Interviewer: Which surface of the target, a DUF4269 domain-containing protein from Parahaliea aestuarii, does this 68-residue minibinder cover?

The target is: MLPDRLAIKGRGRVETRLVLAKEAVADCQVLAILAAFSPEIVSTIYVGFDTPDSDIDIVCSCSDAGAFERVFSRAYASCDGYVFTQRDDYAVGRFRWRDFMFEVFVAGTPVTEQLGYRHFKLMQRLSRIGGERFRQRVRALKLSGLKTEPALCALLGLPGDPYQAVLVVETWSDREILDMIDAHLV

The starting binder is: QPSLADLRRFLRAKRRWESGGDGDDDDDDDDDEDDDDLLARLDANAAAAGVSVDEYVAVLRAALRYLQ

Backbone model:
């Protein structure tokens, strides 16, 4: 098992961070273990808006944070970096697996209504339509310390609270996305 | 020197934005970084993003407009 992973690196090939993230997700079995909670990956690694420090983010739906915690802790409490933090309306679990920090957000609302999911879906569109040049600009701002939604709003000229303002992209056609990206070219 | 001025302005604006605009209450050491360290950081960030230094500075200027 370990030799195969080392052999990939030892052959002088560099796996992309996306390939390594997908392998880590499969190996820790997080999607299968959390299957009852509608897990969805919402990581910027999957859309090319990541930095070397980016987490693997997952959103889940469960109205009973205690039930979620029992499943989550049984699977991951022995992992490095394990933390489970519960709030009134949501919980967040974290654990390290391989070279990645996993962060799992759970709330009682359906996943498709959660901000993390909505932000991820519009990021998929922006990444696909904006291409590598747009992804490079997003990554440049994130390397300077901005979070993803503020970086997107800066590049698209969207004022106001970035976590709300970026949602306007949901109303844009693919052509409108392209026009807005081109209008704010640097 | 203009590239460093833009980076310093960006880092100060980001710090103020993150603290809710309260001014001088942050613990971020970036605004006092010496020029050689900032140049190295600017070069490293541009390379990691896959852009030229000129393009990186242009992107920082766009973000300054947003943070103000």
């Amino acid at each position: 098992m370990l030799p195969d992973r080392l052999a990939i690196k030892g052959r002088g090939r560099v796996e992309t961070r996306l390939v390594l993230a997908k392998e880590a997700v499969a190996d820790c079995q997080v999607l299968a273990i959390l299957a009852a909670f509608s897990p969805e990956i919402v990581s910027t690694i999957y859309v090319g808006f990541d930095t070397p420090d980016s987490d693997i983010d997952i959103v889940c739906s469960c109205s009973d944070a205690g039930a979620f915690e029992r499943v989550f802790s049984r699977a991951y409490a022995s992992c490095d970096g394990y933390v489970f933090t519960q709030r009134d309306d949501y919980a967040v679990g974290r654990f390290r697996w391989r070279d990645f920090m996993f962060e799992v957000f759970v709330a009682g609302t359906p996943v498709t209504e959660q901000l993390g999911y909505r932000h991820f879906k519009l990021m998929q569109r922006l990444s696909r339509i904006g291409g590598e040049r747009f992804r490079q600009r997003v990554r440049a701002l994130k390397l300077s310390g901005l979070k993803t939604e503020p970086a997107l709003c800066a590049l698209l000229g969207l004022p106001g609270d970035p976590y709300q303002a970026v949602l306007v992209v949901e109303t844009w056609s693919d052509r409108e996305i392209l026009d807005m990206i081109d209008a704010h070219l640097v | 020197q203009p590239s460093l001025a833009d980076l310093r302005r960006f880092l100060r604006a980001k710090r103020r934005w993150e603290s809710g605009g309260d001014g001088d209450d942050d613990d971020d050491d970036d605004d006092d970084e010496d020029d050689d360290d900032l140049l190295a950081r600017l070069d490293a960030n541009a390379a990691a993003a896959g852009v030229s230094v000129d393009e990186y500075v242009a992107v920082l200027r766009a973000a300054l407009r947003y943070l103000q």

Designer: It covers helices and loops from Arg133 to Pro162, plus Val186. Every residue we discuss above 100 is the target's, and the rest are the binder's. All structures and binding changes here are computed predictions, not laboratory measurements.

Interviewer: What does leucine 60 to phenylalanine do?

Designer: It is expected to hurt badly. Leu60, in helix 4, only grazes the target's Leu141 and Ser144, yet with phenylalanine the binder has no reliable placement. The ring may be too bulky.

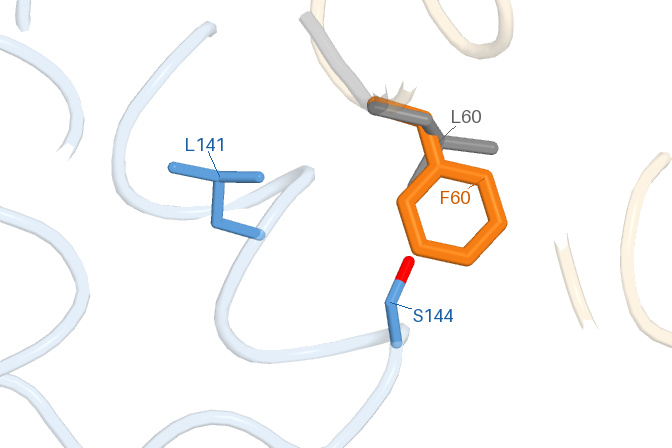
Leucine 60 to phenylalanine, with the old side chain gray, the new one orange, and target residues Leu141 and Ser144 blue. Throughout, dashed lines are the polar contacts of just the one model drawn; the description keeps to bonds found in a majority of the models.

Interviewer: How about leucine 11 to alanine, glutamate 18 to arginine, leucine 60 to proline and tyrosine 66 to phenylalanine?

Designer: Together they are expected to hurt greatly. Tyr66 rests against Cys153 and Ala154, while the other three only brush the target. The new pose is uncertain. Proline could disrupt helix 4, but no mutation is isolated.

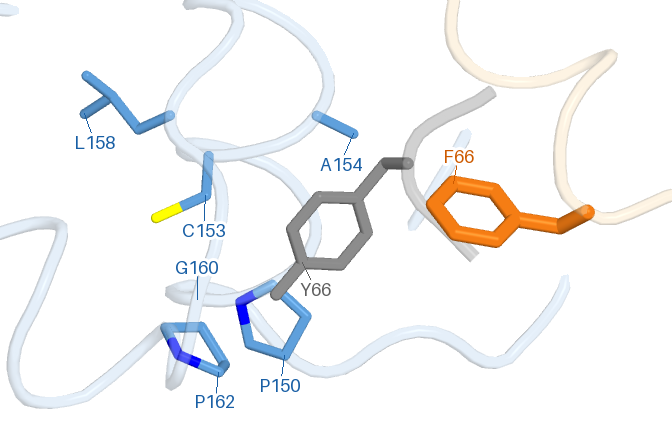
Tyrosine 66 to phenylalanine, overlaid on the earlier pose near Cys153 and Ala154.

Interviewer: And phenylalanine 10 to tyrosine, glutamate 18 to alanine, glutamate 55 to asparagine and valine 59 to threonine?

Designer: That combination is expected to hurt severely, leaving no dependable pose. Originally, Phe10 lies against Ser144 and Leu146, Val59 meets Arg137 and Leu141, and Glu55 forms salt bridges with Arg133 and Arg137. Losing that charge is one possible cause.

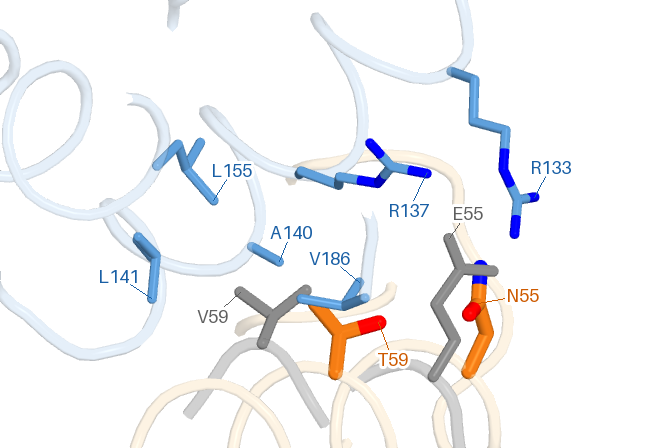
Valine 59 to threonine and glutamate 55 to asparagine, overlaid on the earlier pose near Arg133, Arg137 and Leu141.

Interviewer: What about alanine 49 to glutamate alone?

Designer: It is expected to hurt a great deal. Ala49, in helix 3, sits against the target's Ala140. The mutant cannot be placed confidently, perhaps because this close fit leaves no room for a longer, charged side chain.

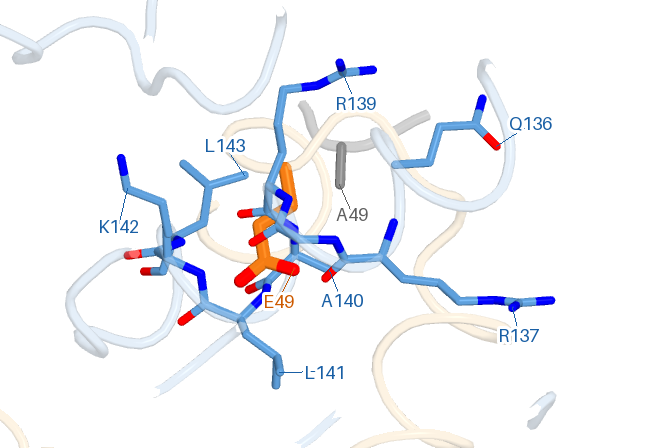
Alanine 49 to glutamate, overlaid on the earlier pose near Arg139, Ala140 and Leu143.

Interviewer: Alanine 62 to methionine?

Designer: Little change is expected. Ala62, in helix 4, skims Ala154 and Val186, whereas methionine reaches Leu155 and His184. The added packing brings no evident benefit, so the starting design remains the current lead.

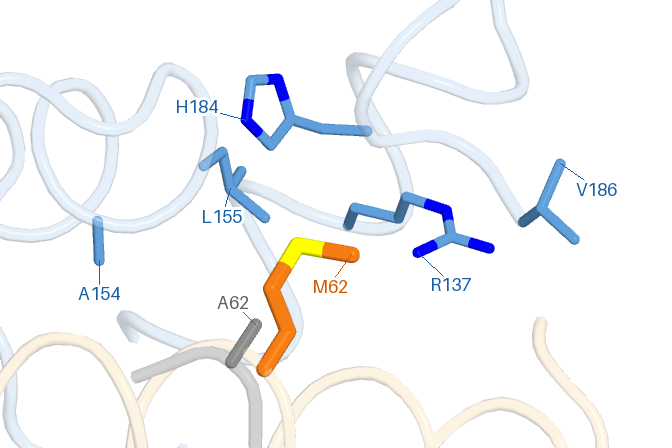
Alanine 62 to methionine, with Ala154, Leu155, His184 and Val186.

Interviewer: What comes of asparagine 45 to histidine, alanine 58 to leucine, alanine 62 to leucine and tyrosine 66 to tryptophan?

Designer: The set is expected to hurt heavily. It alters residues that meet Leu143, Val186, Cys153 and Ala154 all at once. Every replacement is larger, so crowding is plausible, but there is no trustworthy pose to show where.

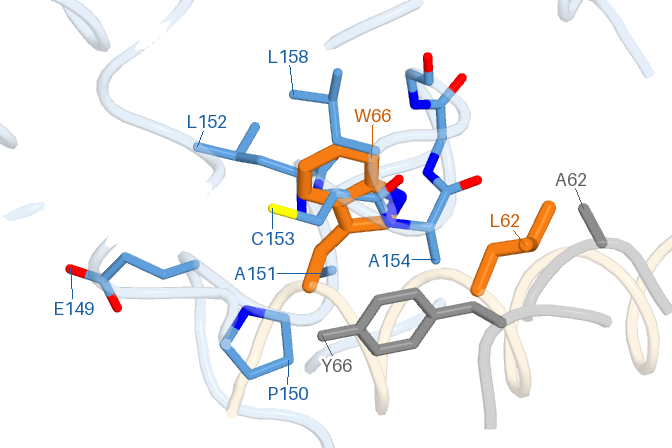
Tyrosine 66 to tryptophan and alanine 62 to leucine, overlaid on the earlier pose near Cys153, Ala154 and Leu155.

Interviewer: And tyrosine 66 to arginine?

Designer: Arginine is expected to hurt sharply. It keeps Ala154, reaches Leu158 and Pro159, and hydrogen-bonds to the Leu158 backbone. However, it gives up Cys153, and the binder's Trp17 loses Pro162. This largely nonpolar patch seems to prefer a ring.

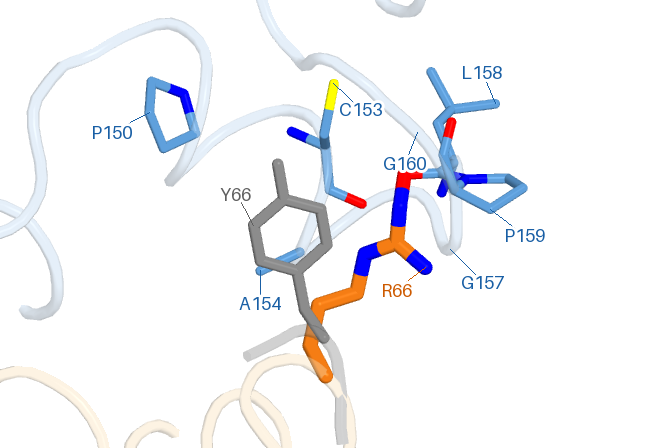
Tyrosine 66 to arginine, with Cys153, Ala154, Leu158 and Pro159.

Interviewer: How about lysine 14 to isoleucine, glutamate 55 to alanine, alanine 58 to isoleucine and tyrosine 66 to glutamine?

Designer: They are expected to hurt greatly, and the binder's position becomes uncertain. The Glu55 charge and Tyr66 ring both go, as does the lysine lying along Ser144, Gly145 and Leu146. Their effects cannot be separated.

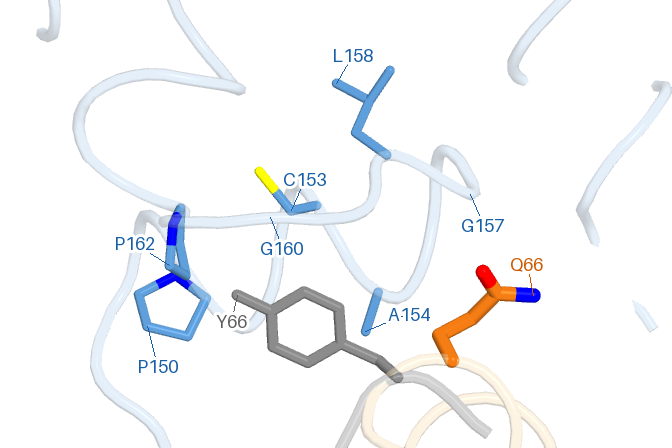
Tyrosine 66 to glutamine, with Pro150, Cys153 and Ala154.

Interviewer: What about tyrosine 66 to tryptophan alone?

Designer: This is expected to help, and the design becomes the current lead. Tryptophan keeps Cys153 and Ala154, adds Pro150 and Pro162, and hydrogen-bonds to the Leu158 backbone. Arginine makes such a bond too, so the broad aromatic surface probably matters. The earlier set containing tryptophan presumably suffers from its other mutations.

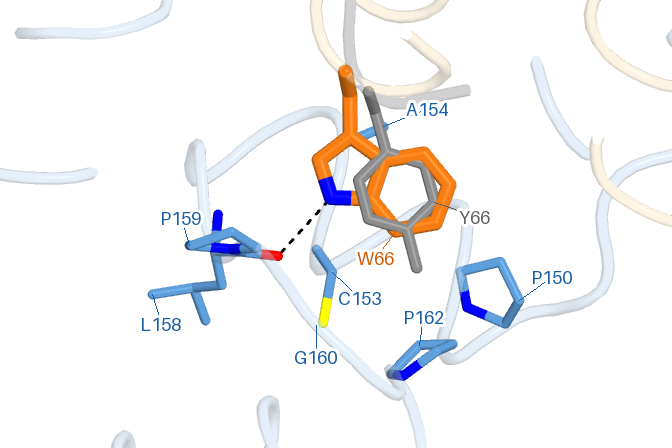
Tyrosine 66 to tryptophan, with Pro150, Cys153, Ala154, Leu158 and Pro162.

Interviewer: With Trp66 carried forward, what does valine 59 to threonine do?

Designer: It is expected to be roughly neutral, and is not kept. Similar in shape, threonine preserves the packing of helix 4 against Arg137 and Leu141, and adds a hydrogen bond to Arg137. The cost of burying a hydroxyl may offset that bond.

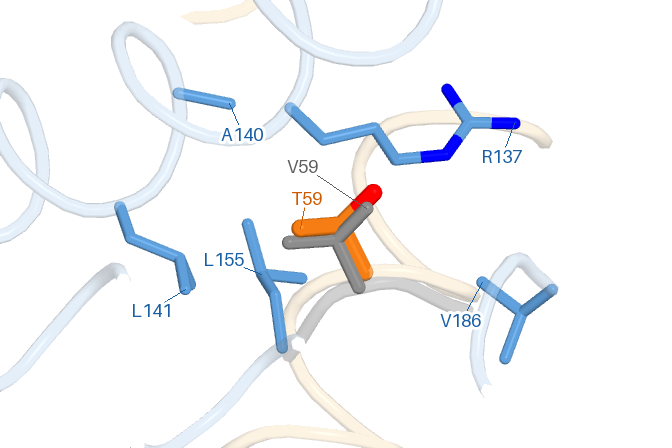
Valine 59 to threonine, with Arg137 and Leu141.

Interviewer: Leucine 60 to isoleucine?

Designer: No real difference is expected, so the current lead stands. Leucine here grazes Ser144, and isoleucine lightly touches both Ser144 and Leu141. Matching size and hydrophobicity probably explain the tolerance.

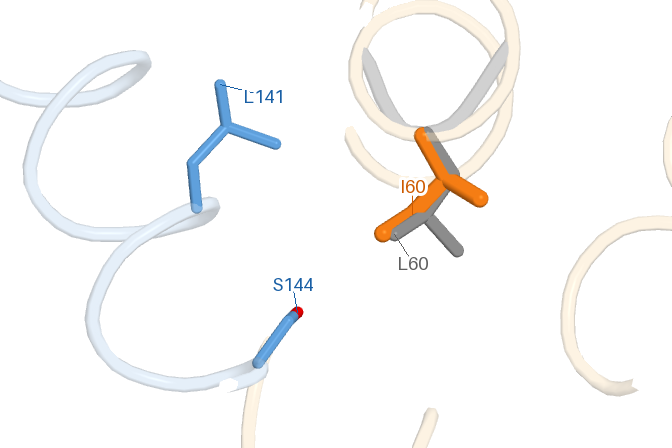
Leucine 60 to isoleucine, with Leu141 and Ser144.

Interviewer: And leucine 60 to asparagine?

Designer: That is expected to hurt severely, with no convincing pose. Leucine's faint contact doesn't explain this. Given phenylalanine and isoleucine, I infer that a medium aliphatic side chain here supports the binder's own fold.

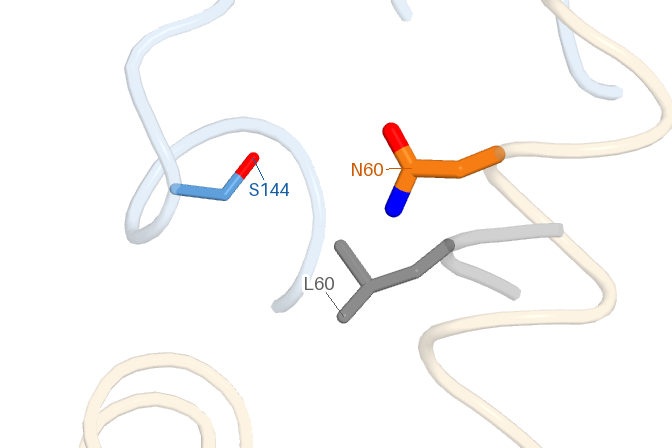
Leucine 60 to asparagine, beside Ser144.

Interviewer: What about glutamate 55 to arginine?

Designer: The reversal is expected to hurt badly. From helix 4, glutamate pairs with Arg133 and Arg137. Another positive charge would probably repel them, and no reliable arrangement emerges.

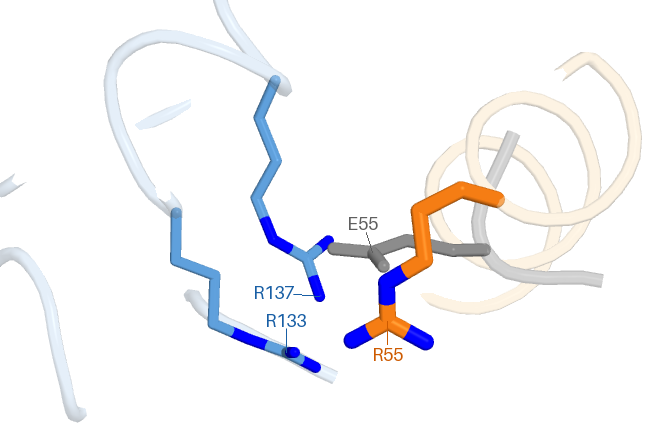
Glutamate 55 to arginine, overlaid on the earlier pose near Arg133 and Arg137.

Interviewer: Lysine 14 to methionine, alanine 49 to leucine, alanine 63 to methionine and arginine 65 to methionine?

Designer: Collectively they are expected to hurt greatly, leaving the pose in doubt. In the current lead, Ala49 fits against Arg139 and Ala140, and Ala63 against Leu141. Enlarging them may push the helices off the target, though replacing Lys14 or Arg65 could also contribute.

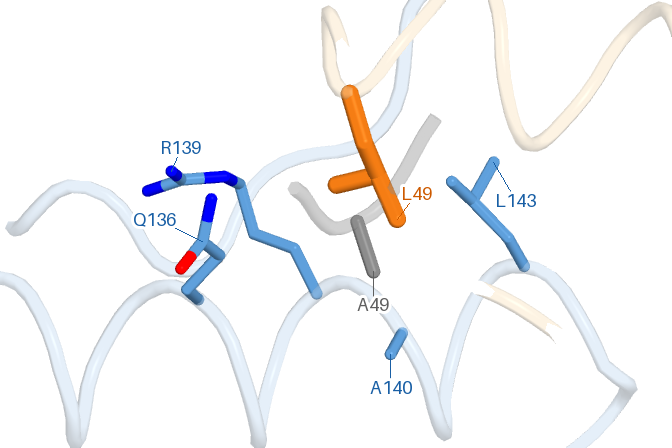
Alanine 49 to leucine, with Arg139 and Ala140.

Interviewer: And glutamate 55 to tryptophan?

Designer: It is expected to hurt heavily. Tryptophan can stack against arginine, but no secure pose appears here. It apparently cannot substitute for the salt bridges to Arg133 and Arg137.

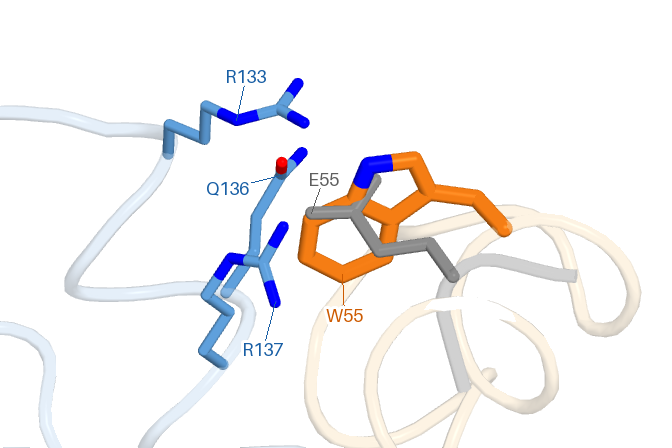
Glutamate 55 to tryptophan, overlaid on the earlier pose near Arg133, Gln136 and Arg137.

Interviewer: How about aspartate 29 to glutamate, valine 51 to isoleucine, valine 59 to threonine and leucine 64 to isoleucine?

Designer: Together they are expected to help, and all four are kept. Ile51, in a loop, meets Gln136 as valine does. Thr59 adds its hydrogen bond to Arg137, while Glu55 loses its bridge to Arg133. Positions 29 and 64 make no consistent target contact. Since Thr59 alone is about neutral, the contacts don't explain the gain.

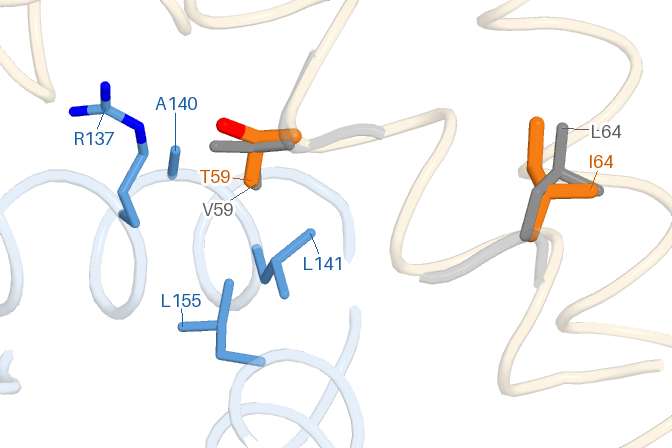
Valine 59 to threonine and leucine 64 to isoleucine, with Arg137 and Leu141.

Interviewer: Which design is best overall?

Designer: This one, carrying Glu29, Ile51, Thr59, Ile64 and Trp66. Its interface is confidently modelled, and its predicted binding is far better than the starting design's.

Its sequence is: QPSLADLRRFLRAKRRWESGGDGDDDDDEDDDEDDDDLLARLDANAAAAGISVDEYVATLRAAIRWLQ

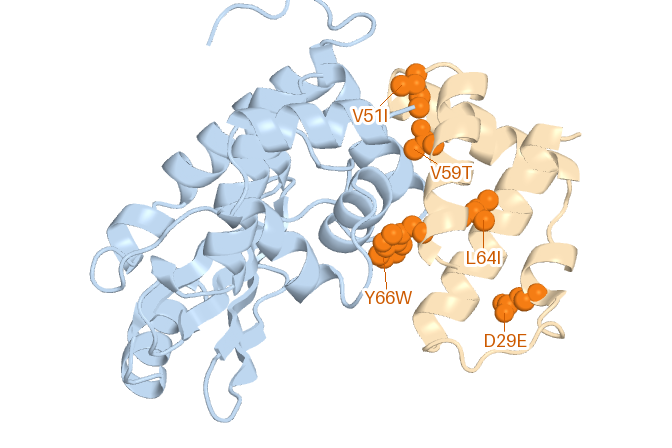
The final complex, with the target pale blue, the binder pale orange, and side chains that differ from the start as orange spheres.

Interviewer: So what does this target want from a binder?

Designer: The predictions favor tryptophan at 66, spanning Pro150, Cys153, Ala154 and Pro162, and a negative charge at 55 facing Arg137. Valine or threonine suits 59, and leucine or isoleucine suits 60.

The modelled interface also rests on Phe10 and Lys14 against Leu146, Trp17 against Pro150 and Pro162, and hydrogen bonds from Tyr56 to Ser144 and from the Gly50 backbone to Gln136, though no design tests these individually.

The predictions favor keeping alanine at 49 and, less certainly, at 58 and 63. They argue against glutamate at 49, arginine or tryptophan at 55, phenylalanine or asparagine at 60, and arginine in place of the ring at 66.